Biochemist: What surface does the binder cover on our target, large ribosomal subunit protein uL22 from the PVC group?

Structural biologist: Mostly helices and neighbouring loops, where hydrophobic side chains lie among lysines and arginines. The structures are predictions, and every binding outcome is computed from them rather than measured.

Biochemist: Here is the target, numbered along the sequence shown: MEVIALTRNARMSAAKGRPIARACQGLKAADALKVVEFSPKKAAEIIRKTLLSAIANAKNNNGVADAANLTVKLCVFDESVRMRRYWPTARGSAHPIARRLCHCKIVLTDAKKESK

And the starting minibinder: SDDEDFAEMLLFFYRIMKNFSPEFRELVVNNAREDFEYEYLDPEDKYISIDDFYYLAQKAGLKASRELLEEVSKEGDKLSFDDIIEFFKRLVQQ

Modelled complex:
């Protein structure tokens, strides 16, 4: 059983979020929540939001009673389309701001990866 | 800024080292290694100079000393990821 949650179009650099996202992979969902609490970075906030959504999806849509003990199979940031903002005032006065957008994807699983 | 982002990452590692068991903190740290080395250390040799690290550790509010950084540095003038983790291990034992 796998449960997916996605946060789209977060305004942050995917590269700067990857160390924290990778830190969460392989952890229990409850432990991943504890890990992201220790970072003030926006990436940690996005991971927390996405992780809570995945836990809720597991409880509500899949009937998992102990969703916080599911394993984080995947926690990644992928870069999405850059968004440009222009203020077209008179006479070519433009402020081209290249804003990076990313997606955070989390997959929880009940797969048993126990060591002997 | 890039300096502030790095300092926040250092504070994250310190808090992980301080607040979790040795087995769990090693798992978290090893999970993050590749992306940290890529984003924050020299892309060719995977090091940061002691001078740069000292500045960033001070910015993060960590009690870094040059003497401690020189002690954990295997190269003597620069730090690998493993040296940085050893620095944090010693810092949390104080």
């Amino acid at each position: 059983m796998e449960v997916i949650a996605l946060t789209r179009n977060a305004r942050m650099s995917a590269a700067k979020g990857r160390p924290i996202a990778r830190a969460c992979q392989g952890l229990k969902a409850a432990d991943a929540l504890k890990v992201v609490e220790f970072s003030p970075k926006k990436a940690a906030e996005i991971i927390r939001k996405t992780l809570l959504s995945a836990i809720a999806n597991a409880k509500n849509n899949n009937g998992v009673a102990d969703a916080a003990n599911l394993t984080v199979k995947l926690c990644v940031f992928d870069e999405s389309v850059r968004m440009r903002r222009y203020w077209p005032t008179a006479r070519g006065s433009a402020h081209p701001i290249a804003r990076r957008l990313c997606h955070c994807k989390i997959v929880l699983t009940d797969a048993k990866k126990e060591s002997k | 800024s890039d300096d502030e982002d790095f300092a926040e990452m250092l504070l994250f590692f310190y808090r992980i080292m301080k607040n979790f068991s040795p087995e769990f903190r090693e798992l978290v740290v090893n999970n993050a290694r590749e992306d940290f080395e890529y984003e924050y250390l020299d892309p060719e040799d995977k090091y940061i100079s002691i001078d740069d690290f000292y500045y960033l550790a001070q910015k993060a509010g960590l009690k870094a000393s040059r003497e401690l950084l020189e002690e954990v540095s295997k190269e003597g003038d620069k730090l690998s990821f493993d040296d940085i983790i050893e620095f944090f291990k010693r810092l949390v034992q104080q």

Structural biologist: Each step alters the binder and is compared with the baseline, the best design so far. Replacements carry forward only when I say so.

Biochemist: Take aspartate 5 to glutamate, glutamate 8 to lysine and arginine 15 to glutamate. Asp5 pairs with the target's Lys16 and Lys41, Glu8 touches its Pro40 and Lys41, and Arg15 holds its Phe38. Which way does predicted binding move?

Structural biologist: Downward, with no reliable pose. A lysine facing the target's Lys41 may be repelled, but the three effects can't be separated.

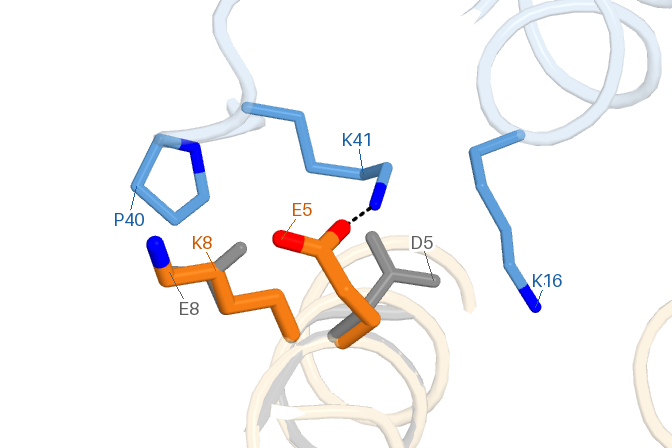
Glutamate 8 to lysine and aspartate 5 to glutamate near the target's Lys16, Pro40 and Lys41, with old side chains gray, new ones orange and target residues blue. These views use one predicted model apiece and draw its polar contacts as dashes; only those that persist from model to model count as bonds in the text.

Biochemist: How would aspartate 5 to phenylalanine, asparagine 19 to valine and glutamate 39 to isoleucine change the interaction? The originals contact the target's two lysines, Phe38 and Ala15, respectively.

Structural biologist: They are predicted to weaken it greatly, leaving the placement uncertain. Removing two acids beside a basic surface is a plausible cause.

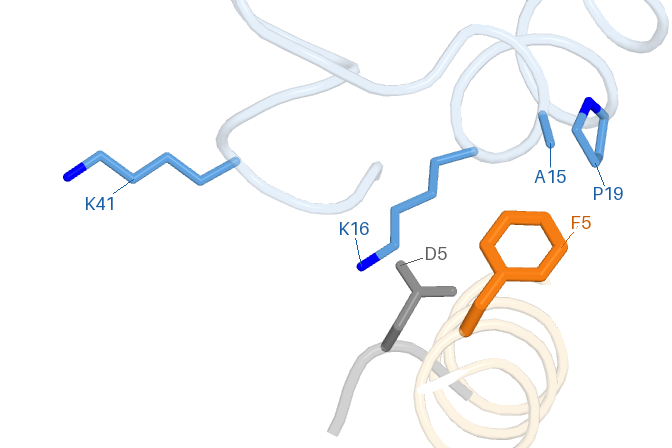
Aspartate 5 to phenylalanine, with the target's Ala15, Lys16, Pro19 and Lys41.

Biochemist: Is glutamate 8 to phenylalanine, against the target's Pro40 and Lys41, a gain or a loss?

Structural biologist: A large predicted loss, without a trustworthy pose. This spot probably prefers a flexible acid to a bulky ring.

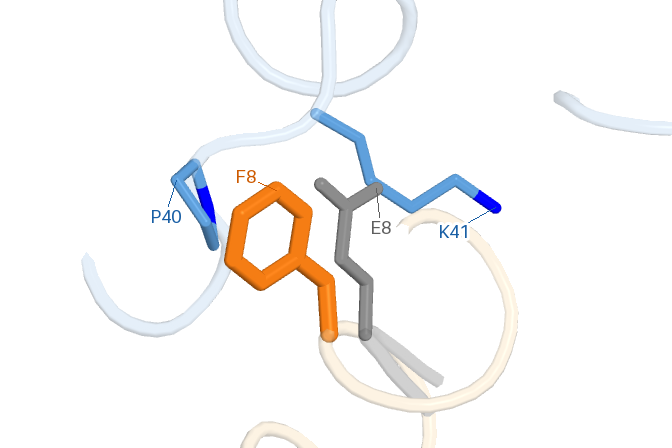
Glutamate 8 to phenylalanine beside the target's Pro40 and Lys41.

Biochemist: Asp52, in the binder's third helix, has no steady target contact. Does aspartate 52 to glutamine leave binding intact?

Structural biologist: Yes, and the prediction improves, making this the baseline. Gln52 makes no steady contact either, and the binder's Glu34 loses its salt bridge to the target's Arg22, so the contacts don't explain it.

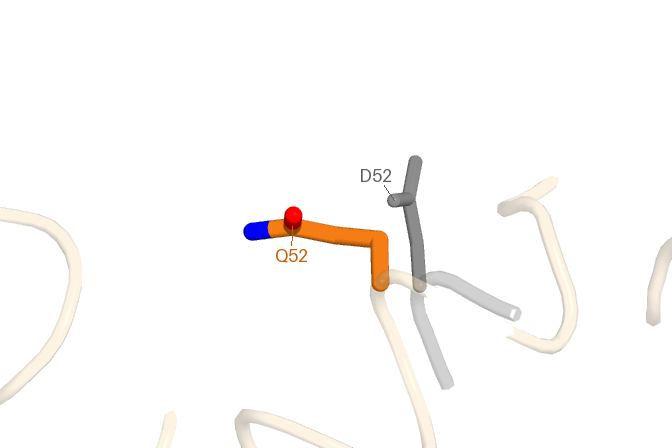
Aspartate 52 to glutamine, with no target residue close enough to draw.

Biochemist: Asn31, in the binder's second helix, touches the target's Arg22 and hydrogen-bonds to the backbone of its Ala23 and Gln25. What happens to affinity with asparagine 31 to glutamine?

Structural biologist: Predicted affinity falls sharply, and no dependable pose emerges. An extra methylene likely pushes the amide past its backbone partners.

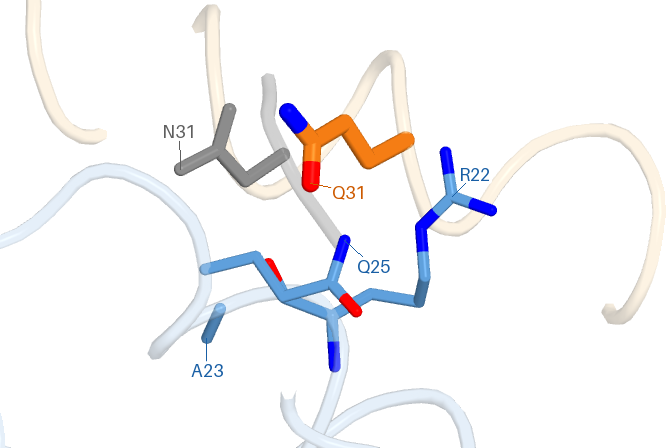
Asparagine 31 to glutamine near the target's Arg22, Ala23 and Gln25.

Biochemist: Asp35 rests on the target's Arg18 and Pro19. Where does aspartate 35 to alanine take binding?

Structural biologist: Far upward in the prediction, giving a new baseline. Ala35 keeps both contacts. The binder's Ala32 and Phe36 now reach the target's Ala23 and Pro19, and Glu39 pairs with its Arg18, though Asp5's bridge to its Lys16 goes. A small, helix-friendly residue probably lets the helix settle closer.

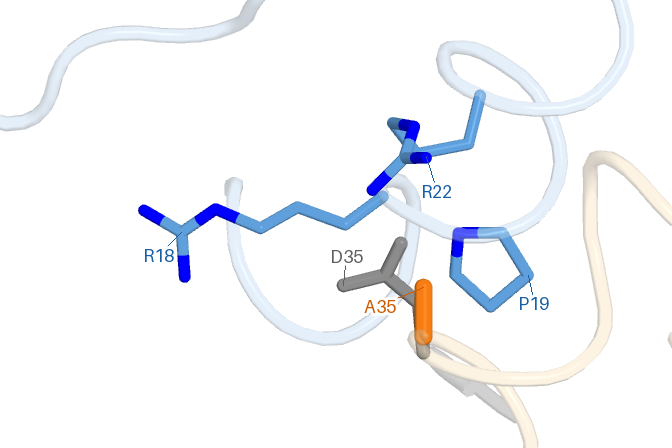
Aspartate 35 to alanine, with the target's Arg18, Pro19 and Arg22.

Biochemist: How would aspartate 2 to proline, phenylalanine 24 to methionine and lysine 59 to leucine affect the interaction? Asp2 grazes the target's Lys16, Phe24 covers its Leu27, Asp31 and Val35, and Lys59 has no steady partner.

Structural biologist: The model has it much weaker. Pro2 and Leu59 make no steady contact, and both Met24 and the binder's Val28 lose the target's Val35. Thinner hydrophobic cover may contribute, though no replacement is isolated.

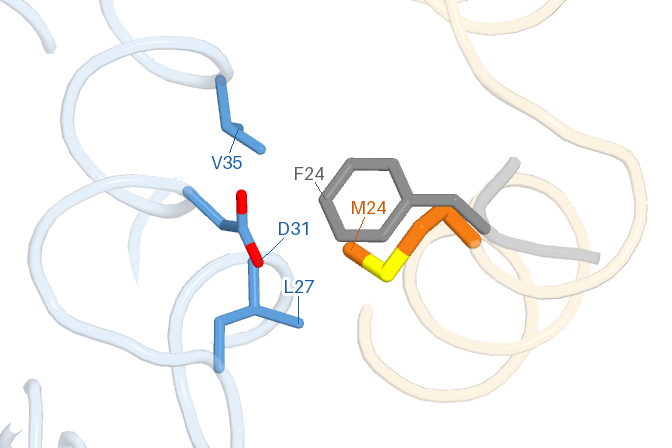
Phenylalanine 24 to methionine by the target's Leu27, Asp31 and Val35.

Biochemist: Arg15 lies against the target's Phe38 and hydrogen-bonds to its backbone. Is arginine 15 to lysine a gain or a loss?

Structural biologist: A computed loss. Lys15 keeps the packing but not the hydrogen bond, suggesting that arginine's reach and geometry matter beyond its charge.

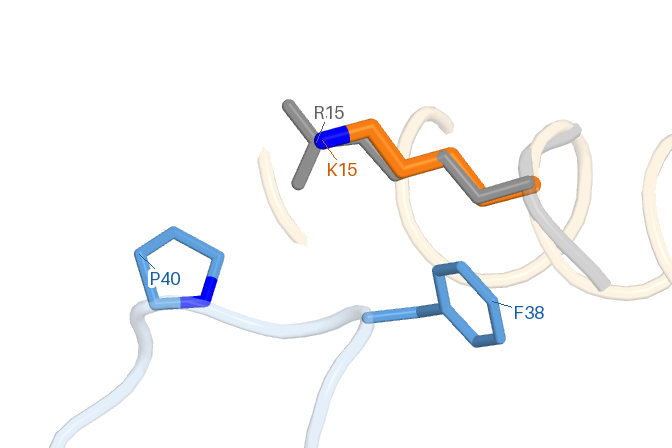
Arginine 15 to lysine near the target's Phe38 and Pro40.

Biochemist: Consider methionine 9 to valine, leucine 27 to lysine and tyrosine 40 to phenylalanine. Met9 touches the target's Pro19, Ile20 and Lys41, and Leu27 meets the target's own Leu27. Tyr40 contacts its Pro19 and Lys16, hydrogen-bonding to that lysine's backbone. Does binding survive intact?

Structural biologist: No, predicted binding is impaired. Lys27 keeps its contact, but Val9 loses the target's Ile20 and Lys41 while gaining Lys16, and Phe40 retains only Pro19. Lost reach and the missing hydroxyl could both matter.

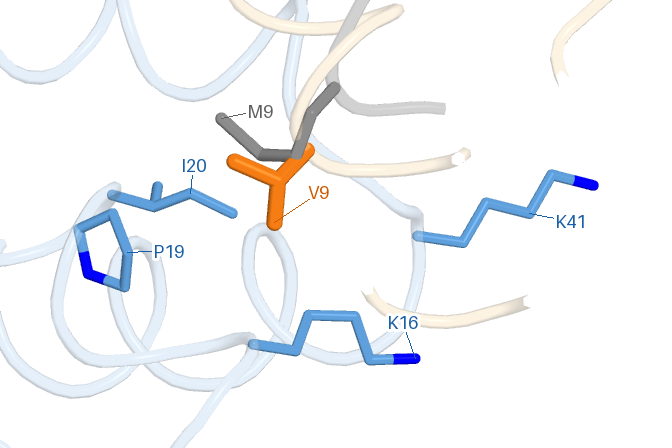
Methionine 9 to valine among the target's Lys16, Pro19, Ile20 and Lys41.

Biochemist: What happens to affinity with arginine 15 to lysine, isoleucine 16 to valine and tyrosine 40 to phenylalanine? Ile16 touches the target's Val35 and Phe38, and the other two bond to its backbone.

Structural biologist: Modelled affinity drops steeply. Both backbone hydrogen bonds vanish and the shorter Val16 loses steady contact, so the cost may be shared.

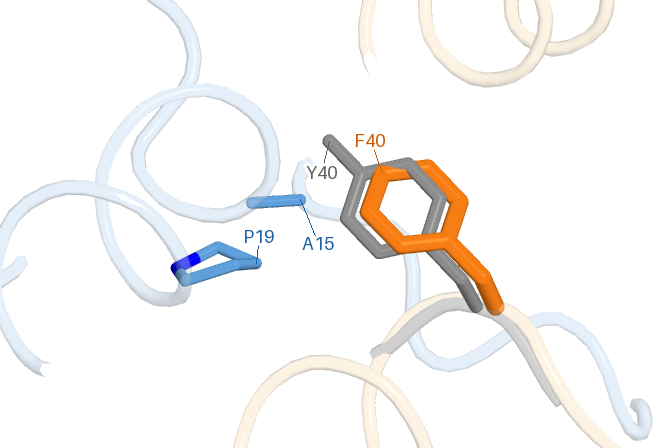
Tyrosine 40 to phenylalanine near the target's Ala15 and Pro19, with the old binder laid onto the new pose.

Biochemist: Which way does methionine 9 to valine alone move binding, given Met9's contacts with the target's Pro19, Ile20 and Lys41?

Structural biologist: Far downward, by prediction. Val9 keeps only Pro19, and the binder's Asp5 and Glu8 switch their salt bridges from the target's Lys41 to its Lys16. Valine seems too short to span this patch.

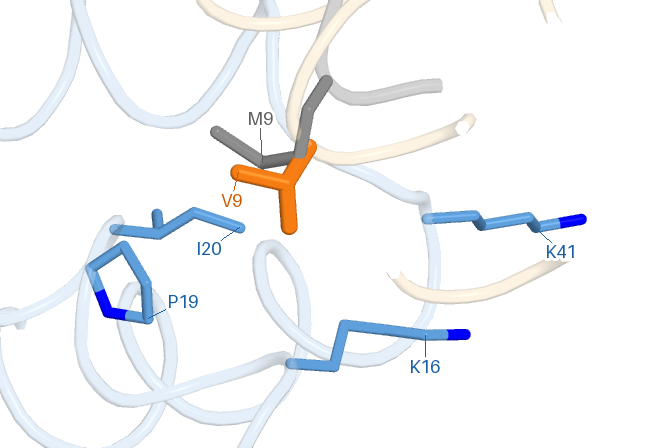
Methionine 9 to valine, with the target's Lys16, Pro19, Ile20 and Lys41.

Biochemist: And tyrosine 40 to phenylalanine alone, at the target's Lys16 and Pro19? How would the interaction change?

Structural biologist: It is expected to weaken greatly. Phe40 keeps only the proline contact, and the salt bridges to the target's Lys41 disappear, so the hydroxyl probably anchors the pose. Oddly, this and Val9 each cost more alone than together with Lys27, which the contacts don't explain.

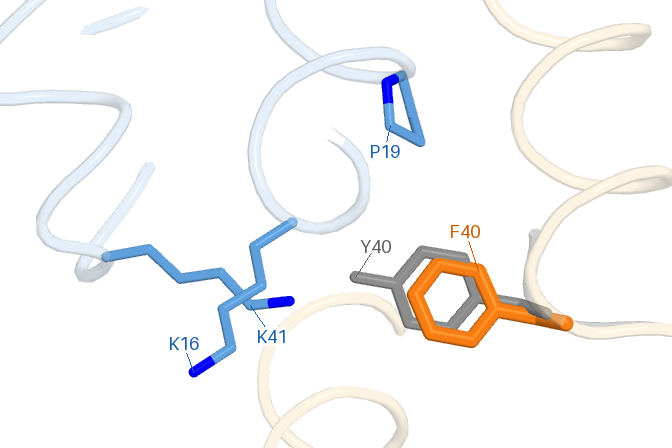
Tyrosine 40 to phenylalanine beside the target's Lys16, Pro19 and Lys41.

Biochemist: Take isoleucine 16 to leucine, phenylalanine 20 to methionine and leucine 27 to valine. Ile16 and the loop residue Phe20 share the target's Val35 and Phe38, Phe20 also meets its Lys34, and Leu27 touches its Leu27. Gain or loss?

Structural biologist: A predicted gain, and all three join the baseline. Leu16 and Met20 keep only Phe38, and Val27 merely brushes its partner. But the binder's Phe12 gains the target's Ile20, while Asp5 and Tyr40 hydrogen-bond to its Lys41. Together the replacements may let the binder seat better.

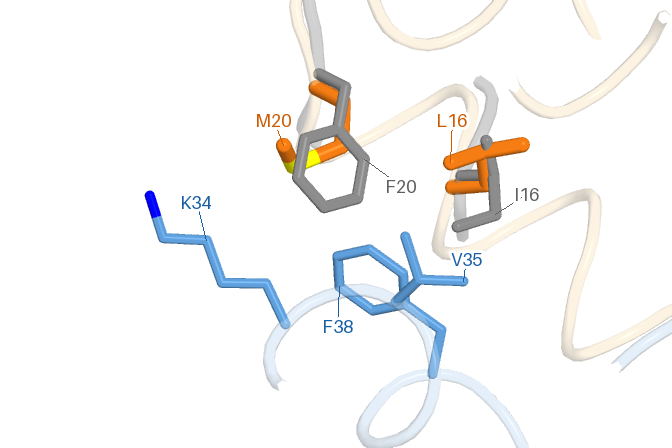
Phenylalanine 20 to methionine and isoleucine 16 to leucine by the target's Lys34, Val35 and Phe38.

Biochemist: Ala32 lightly touches the target's Pro19, Arg22 and Ala23. Does alanine 32 to glutamine preserve binding?

Structural biologist: No, the model shows severe impairment. Gln32 hydrogen-bonds to the backbone of the target's Pro19, but the binder's Phe36 loses that proline, and Glu8 and Glu39 each lose a polar contact. The added bulk likely wedges the surfaces apart.

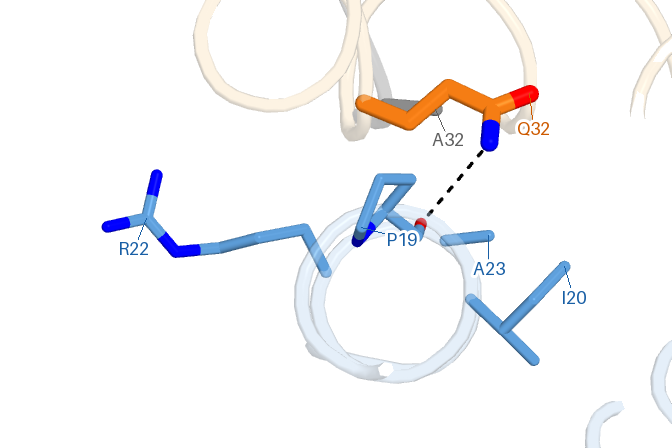
Alanine 32 to glutamine among the target's Pro19, Ile20, Arg22 and Ala23.

Biochemist: Phe12 sits against the target's Ile20, Val35, Phe38 and Ser39. What does phenylalanine 12 to histidine do to affinity?

Structural biologist: Computed affinity falls a long way, and the pose becomes uncertain. A smaller, polar ring presumably suits this hydrophobic hollow poorly.

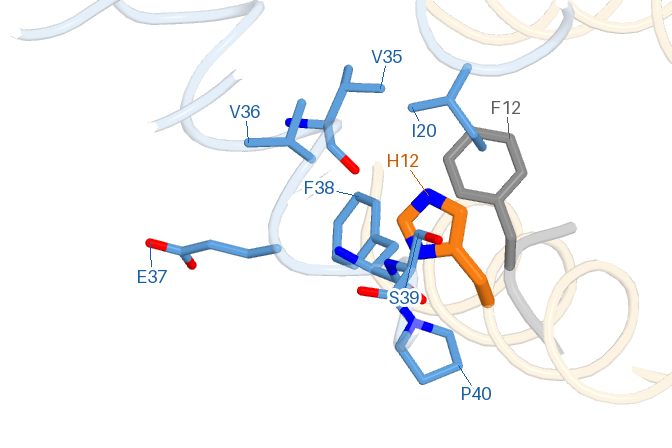
Phenylalanine 12 to histidine, laid onto the earlier pose, near the target's Ile20, Val35, Phe38 and Ser39.

Biochemist: Met20 touches only the target's Phe38. In what direction does methionine 20 to phenylalanine move binding?

Structural biologist: Steeply downward, in the model. The ring regains the target's Lys34 and Val35, yet the binder's Phe12 loses Ile20 and Phe38 there. In this background, flexible methionine apparently leaves Phe12 room to settle.

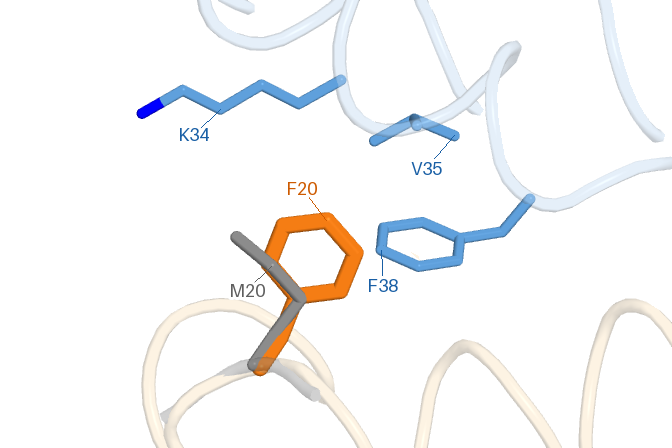
Methionine 20 to phenylalanine beside the target's Lys34, Val35 and Phe38.

Biochemist: How would phenylalanine 12 to tyrosine, in that hollow by the target's Ile20 and Val35, alter the interaction?

Structural biologist: It is predicted to be far weaker, with no convincing placement. As with histidine, a polar group seems unwelcome, and the hydroxyl may also crowd the site.

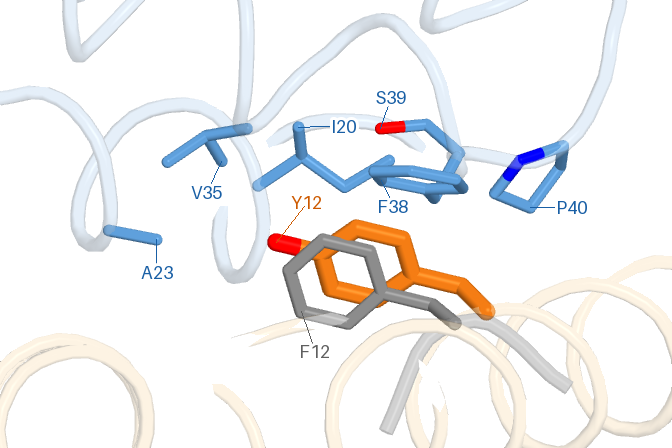
Phenylalanine 12 to tyrosine, with the target's Ile20, Ala23, Val35, Phe38, Ser39 and Pro40.

Biochemist: Is arginine 15 to glycine, with tyrosine 40 to phenylalanine and leucine 56 to methionine, a gain or a loss? Arg15 holds the target's Phe38, Tyr40 bonds to its Lys16 and Lys41, and Leu56 has no steady contact.

Structural biologist: A heavy predicted loss. Gly15 and Phe40 only skim the target, and Met56 stays uninvolved. Their lost hydrogen bonds are the likely cause, consistent with earlier single replacements at 15 and 40.

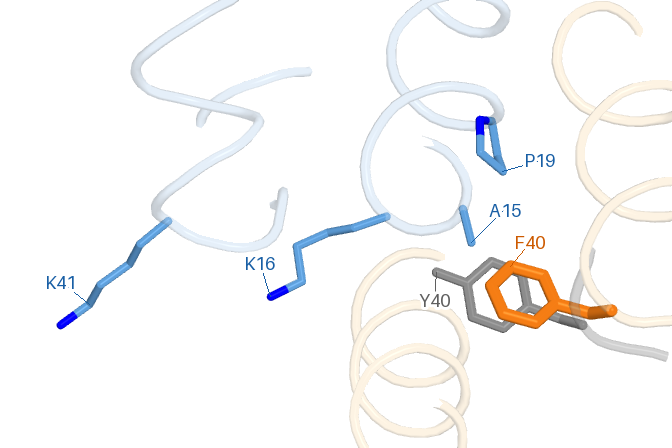
Tyrosine 40 to phenylalanine near the target's Ala15, Lys16, Pro19 and Lys41.

Biochemist: Which design comes out best overall?

Structural biologist: The one carrying Leu16, Met20, Val27, Ala35 and Gln52. Its predicted binding far exceeds the start's, with a confidently modelled interface.

Its sequence is: SDDEDFAEMLLFFYRLMKNMSPEFREVVVNNAREAFEYEYLDPEDKYISIDQFYYLAQKAGLKASRELLEEVSKEGDKLSFDDIIEFFKRLVQQ

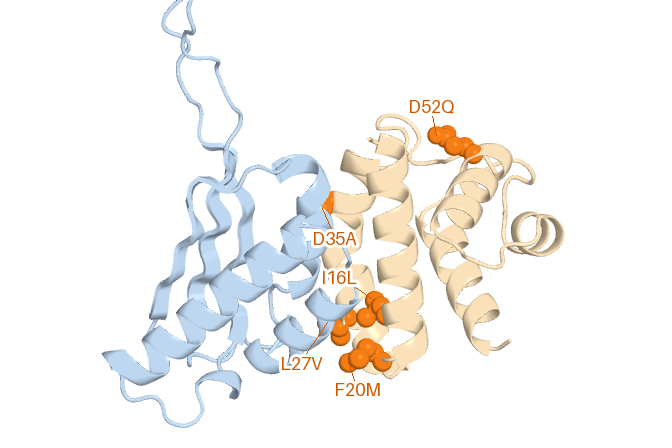
The final complex, with the target pale blue, the binder pale orange and side chains differing from the start as orange spheres.

Biochemist: What does this target want from a binder?

Structural biologist: The predictions favor a hydrophobic centre: the binder's Phe12 and a long Met9 over the target's Pro19, Ile20, Val35 and Phe38, with flexible Met20 alongside. Around it, they favor the binder's Arg15, Asn31 and Tyr40 hydrogen-bonding to target backbone, and small alanines at binder positions 32 and 35. Glu8 suits the target's Lys41, while the binder's Asp5, Glu39 and Phe24 look useful but are only tested in combinations.

They disfavor polar rings at binder position 12, bulk at 32, phenylalanine at 8 or back at 20, valine at 9, and even conservative replacements of the backbone-binding residues. An added contact is unlikely to help if it unseats its neighbours.